User: The target is a DUF4189 domain-containing protein from Nostocales: MLANTLQKTLLATATVLATLPGLTQVAQAQSRDVFGAIAYSQSTGVYTSVTASSRQEAERRALAHCQRKSRAGDCSVPVWFKNAWGALAVGSNGAYGSGWGYDTNNPRRGRTIAGQYAVQTCRQYGGVNCRVVHTREARY

The starting minibinder is: NERLNNMTESELRRLARIVLGDVPEAEFQSFKKNVRQFAYNQGSSLTAESVRKMLKHMYGKFDEEEALRYLESL

In silico complex, binder last:
């Protein structure tokens, strides 16, 4: 059961990295933020995820994909993440939770962090037998 | 830090103003969720500096010194 509506955060913060004359590469375009989002339809159990170069695009595409795949009107985007892992957890009674995580020294710990918080949130919203059903990494 | 782990909504709104500026309520709710998740993940390791680093990671550019001063005042 969806206990709290989490709204999309639309930070129009593209980090613009200047390129210098004489450098043949747009190096700052290669060293970039990768955003991710997970969308979910509680009525159908459909989840989708995407990564993109901006938060707005990741959220928009995840939502659109969820709408197409589920054919349901209740798709939402419970989590977005940046250079990190995202996770979705679902309980047997239909409650769900989500989370994100990163660890610059151990990327795999980011996945565990995201999953642990997703399960915790699922339980906080009354989920029974909450388990992680999806993880996604946003990495360049 | 126990106070940072238990920031009130008012304290979170002030922090959000420093980091995001004036934003719609949906943006504040997303911000609040992210800070509370980070506080949960850090547990006893939470410090004003670790919150600042997370905010820089998630949100990019903002007045980091002002944010840190505020966090340290709690």

Where do they meet?

Reply: Binder helices 2 and 3 lie against the target's strand residues Trp80 and Trp100, its helical Arg55, Tyr117 and Gln120, and nearby loops. Structures and binding effects here are all predictions, with no binder made or tested. Each trial is compared with the reference, the best design so far.

User: What does Y40I do?

Reply: Binder Tyr40 rests against target Tyr117 and Gln120. The variant is predicted to bind more weakly. Isoleucine meets target Gln124 instead, the binder shifts, and some contacts with target Gly99 and Trp100 disappear. The broad ring probably helps seat the helix.

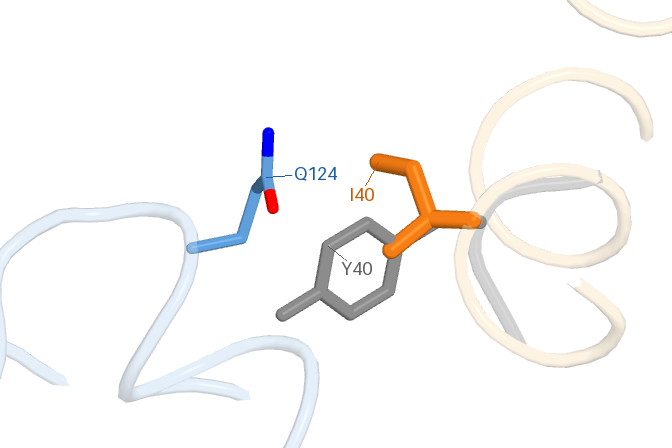
Y40I near target Gln124, with the old binder overlaid on the new pose: old side chain gray, new one orange, target residues blue. Only one of the repeated predictions is pictured each time, with dashes for its possible hydrogen bonds; the text goes by what most predictions agree on, which may be fewer bonds.

User: And K33S?

Reply: Binder Lys33 only grazes target Pro78, Val79 and Ser98. Serine is predicted to weaken binding greatly. It makes no lasting contact and the binder moves, but such faint original contacts hardly explain the loss.

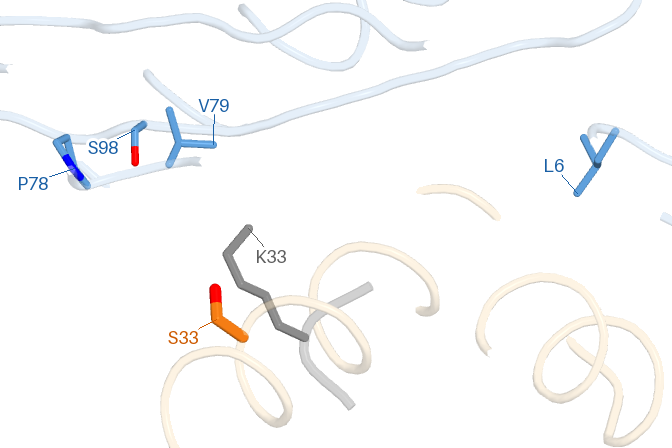
K33S with target Pro78, Val79 and Ser98.

User: What about N34R?

Reply: Binder Asn34 touches and hydrogen-bonds to target Trp100. This variant is predicted to bind more tightly and becomes the reference. Arginine lies against both target tryptophans and hydrogen-bonds to the Trp80 backbone, a reach that probably explains the gain. The binder resettles, adding contacts with target Asn83, Tyr117 and Gln124, while its Gln37 loses hydrogen bonds to Trp100.

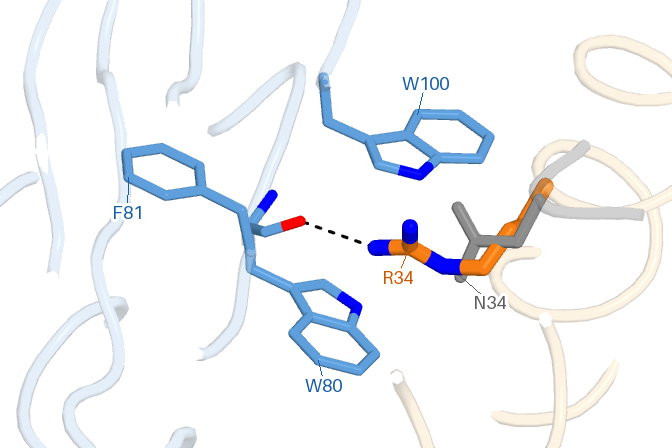
N34R with target Trp80, Phe81 and Trp100.

User: How does N41D fare?

Reply: Binder Asn41 now touches target Tyr117 and hydrogen-bonds to Gln120. By the model, the variant is far less likely to bind. No reliable arrangement emerges, perhaps because aspartate puts a charge against the interface and cannot donate a hydrogen bond.

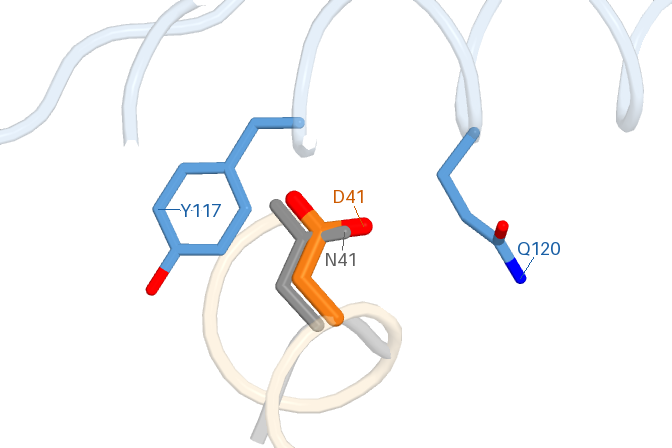
N41D with target Tyr117 and Gln120.

User: What happens with H57I?

Reply: Binder His57 hydrogen-bonds to target Lys82 and the Asn83 backbone, and leans on Tyr102. Predicted binding is much weaker. The model cannot place the binder with confidence; isoleucine presumably suits this polar backbone edge poorly.

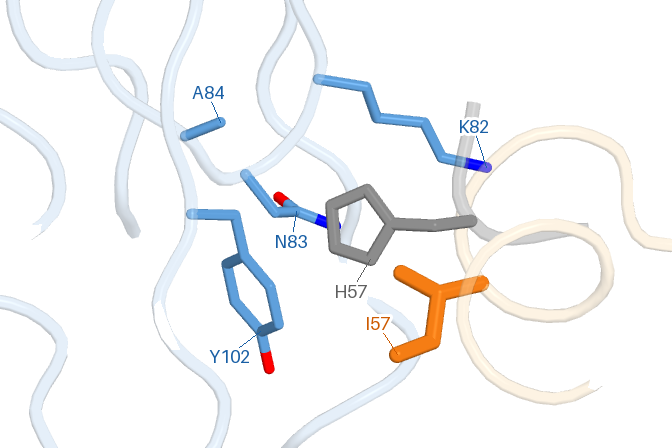
H57I with target Lys82, Asn83 and Tyr102.

User: And Q42N/G60E together?

Reply: Binder Gln42 brushes target Tyr117, and binder Gly60 brushes target Lys82. The pair is predicted to weaken binding. Asn42 still skims Tyr117 and Glu60 finds no stable partner, so the contacts reveal neither the cause nor which change matters.

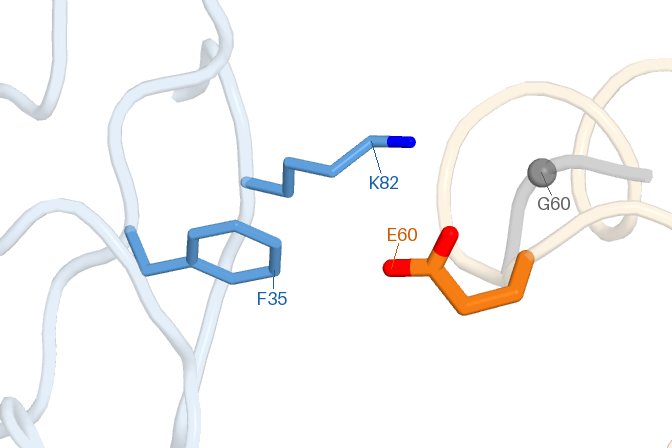
G60E with target Phe35 and Lys82.

User: What does K33M do?

Reply: In this reference, binder Lys33 hydrogen-bonds to the target's Pro78 backbone. Methionine makes binding far less likely, by the model. The placement becomes uncertain, suggesting that length cannot substitute for lysine's charged tip.

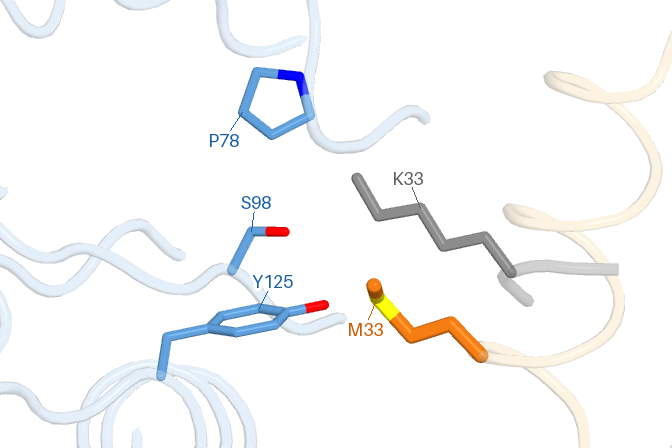
K33M with target Pro78, Ser98 and Tyr125.

User: How about N41V?

Reply: Binder Asn41 has its contact with target Tyr117 and hydrogen bond to Gln120. The variant is predicted to bind much more weakly. Valine keeps only Tyr117, and binder Tyr40 loses target Gln124. A small, purely nonpolar side chain seems insufficient here.

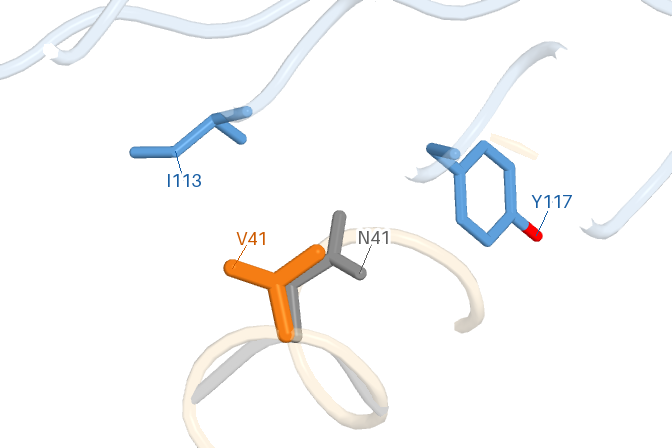
N41V with target Ile113 and Tyr117, the old binder overlaid on the new pose.

User: What about E11D/S30D?

Reply: Binder Glu11, in helix 1, has no regular target contact, and binder Ser30 now only skims target Arg55 and Trp80. The pair is predicted to strengthen binding, and both changes enter the reference. Asp11 stays clear of the target. Asp30 forms a salt bridge with Arg55 and a hydrogen bond to Trp80, despite the like charge of target Glu59 nearby. Those bonds are a plausible cause, though neither change is tried alone.

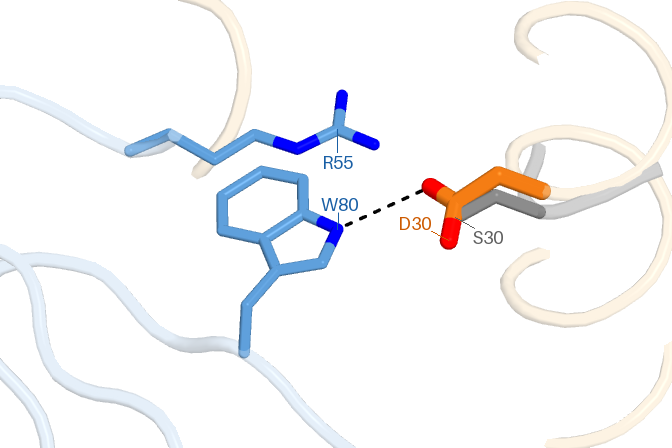
S30D with target Arg55 and Trp80.

User: And Y40S/H57D?

Reply: Binder Tyr40 lies against target Gln120 and Gln124, while binder His57 engages target Lys82, Asn83 and Tyr102. By the model, this variant is much less likely to bind. It has no dependable placement. Two rings go at once, so either loss could be responsible.

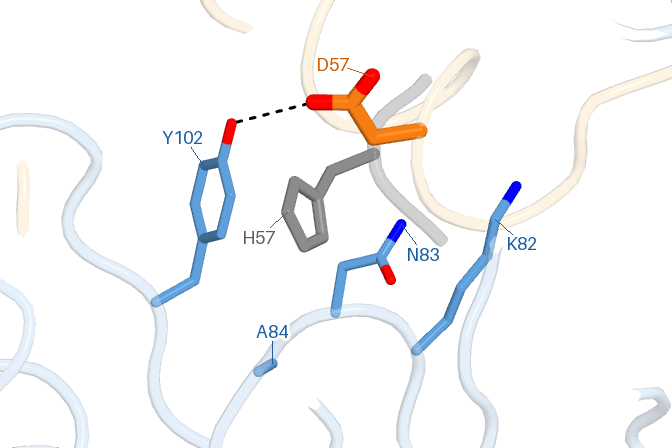
H57D with target Lys82, Asn83 and Tyr102.

User: What does E27A do?

Reply: Binder Glu27 forms a salt bridge with target Arg55. Alanine is predicted to weaken binding sharply. It makes no lasting contact, and binder Asn41 loses its hydrogen bond to target Gln120. Asp30 alone apparently cannot anchor this end of helix 2.

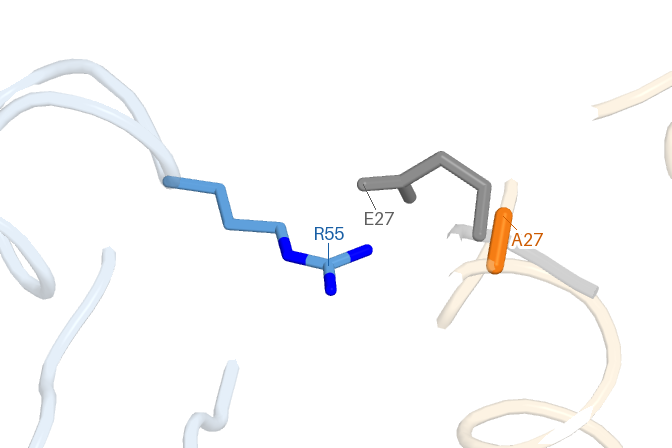
E27A with target Arg55.

User: How does H57Q compare?

Reply: Binder His57 bonds to target Lys82 and Asn83 and touches Tyr102. The variant is predicted to bind far more weakly. Glutamine keeps hydrogen bonds to both backbones and the Tyr102 contact, but the binder shifts, and its Met58 trades target Tyr102 for Phe81. Histidine's flat ring may matter as well as its polarity.

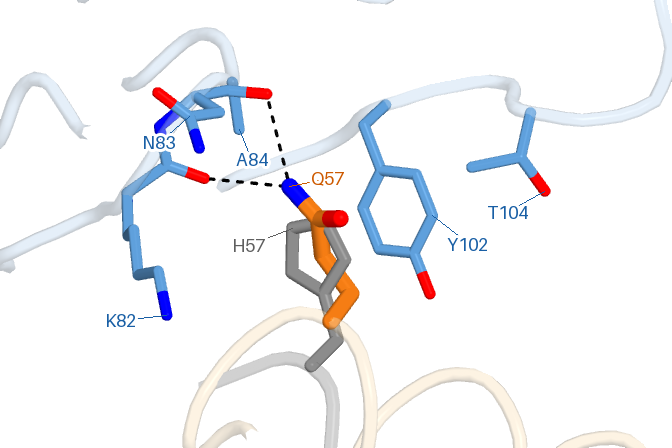
H57Q with target Lys82, Asn83 and Tyr102.

User: What about R34W/H57T?

Reply: Binder Arg34 spans target Trp80 and Trp100, and binder His57 sits at target Lys82, Asn83 and Tyr102. Binding becomes far less likely, by the model. No convincing complex forms. Replacing His57 could be enough, so this says little about tryptophan at 34.

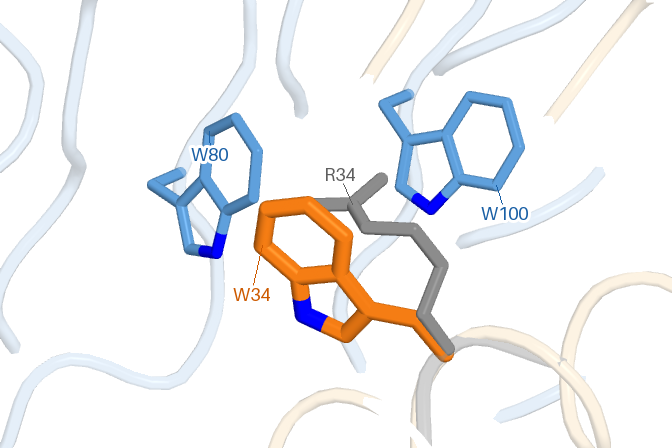
R34W with target Trp80 and Trp100, the variant overlaid on the earlier pose.

User: And K33P?

Reply: Binder Lys33 bonds to the target's Pro78 backbone. Proline is predicted to weaken binding. It makes no steady contact and, like serine and methionine, lacks the long, charged side chain that seems useful here. The contacts don't explain why this helix breaker costs less than they do.

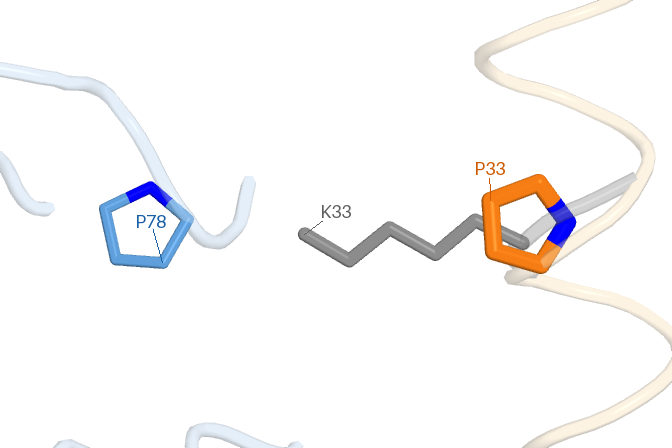
K33P with target Pro78.

User: What happens with Q42Y?

Reply: Binder Gln42 now hydrogen-bonds to target Tyr117. The model predicts weaker binding for the variant. Tyrosine merely grazes Tyr117, and binder Asn41 loses its bond to target Gln120. Glutamine's reach and flexibility may suit this spot.

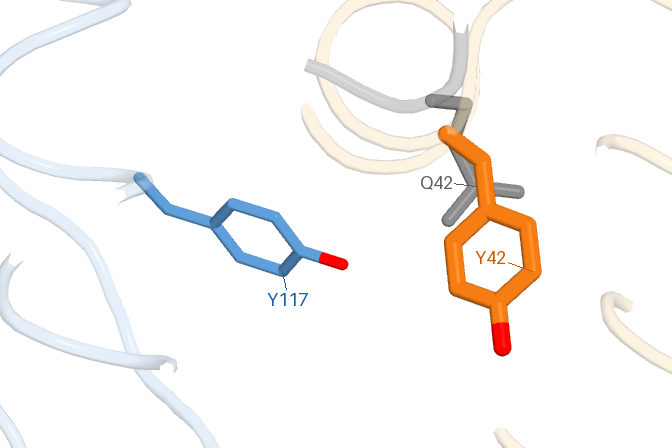
Q42Y with target Tyr117.

User: How about Y40E/H57I?

Reply: Binder Tyr40 covers target Gln120 and Gln124, and binder His57 meets target Lys82, Asn83 and Tyr102. This pair is far less likely to bind, by the model. Its position is unresolved, as with H57I alone, so glutamate's own effect is unknown.

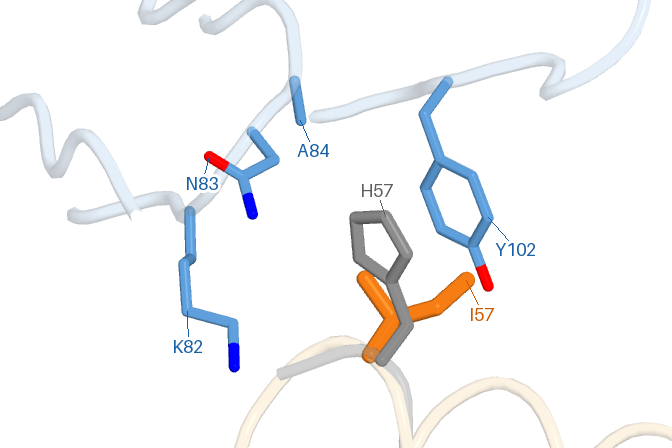
H57I with target Lys82, Asn83 and Tyr102, the variant overlaid on the earlier pose.

User: What does N41W do?

Reply: Binder Asn41 touches target Tyr117 and hydrogen-bonds to Gln120. Tryptophan is predicted to strengthen binding and joins the reference. It nestles against target Gly99, Trp100, Tyr117 and Gln120, with hydrogen bonds to Thr121 and the Tyr117 backbone. It probably fills the space between strand and helix while supplying a side-chain donor that aspartate and valine lack.

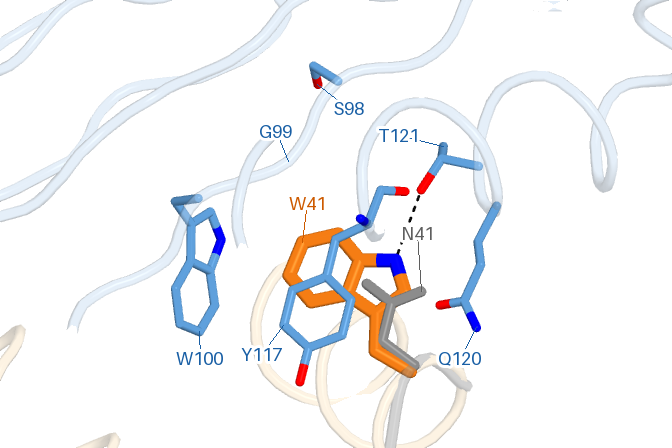
N41W with target Gly99, Trp100, Tyr117, Gln120 and Thr121.

User: And R34N/M58Q?

Reply: Binder Arg34 contacts both target tryptophans, and binder Met58 touches those and target Tyr102. The variant is predicted to bind more weakly. Asn34 keeps only a hydrogen bond to Trp100, and Gln58 loses Tyr102. Binder Phe38 also leaves Trp100, and His57 loses its bond to target Asn83. Undoing N34R probably contributes, but the two effects cannot be separated.

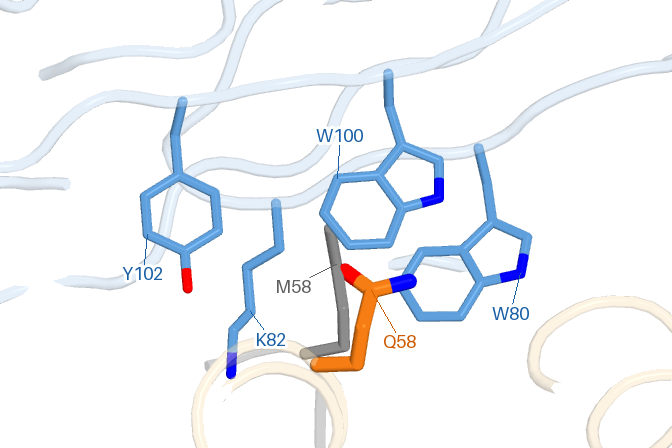
M58Q with target Trp80, Lys82, Trp100 and Tyr102.

User: Which design is best overall?

Reply: The one carrying E11D/S30D/N34R/N41W has a confidently modelled interface and is predicted to bind much more tightly than the start: NERLNNMTESDLRRLARIVLGDVPEAEFQDFKKRVRQFAYWQGSSLTAESVRKMLKHMYGKFDEEEALRYLESL

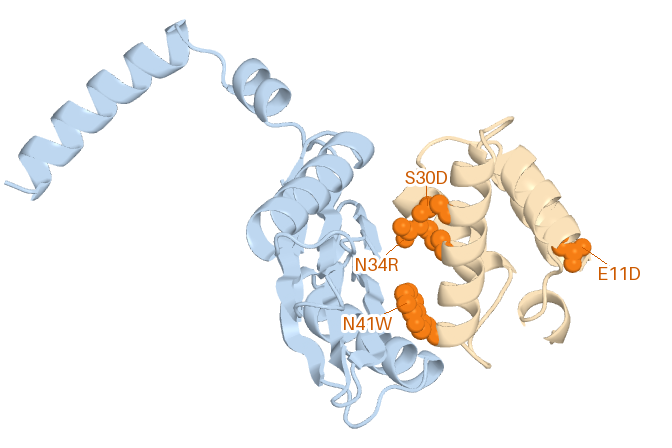
The final complex, target pale blue and binder pale orange, with side chains that differ from the start as orange spheres.

User: What does this target want from a binder?

Reply: The predictions favor acidic side chains facing target Arg55: binder Glu27 and probably Asp30. Around target Trp80 and Trp100, they favor long Arg34, which also reaches the backbone, with nonpolar or aromatic support from binder Phe38, Met54, Met58 and Tyr59, whose individual roles are not isolated.

Along the target's Tyr117 helix, they favor large, hydrogen-bonding Trp41, flanked by aromatic Tyr40 and polar Gln42. Binder Lys33 suits the target's Pro78 backbone, and binder His57 suits its Lys82–Asn83 edge.

They argue against replacing His57 or Lys33, removing the charge at 27, trading away the ring at 40, and putting a small acidic or nonpolar side chain at 41.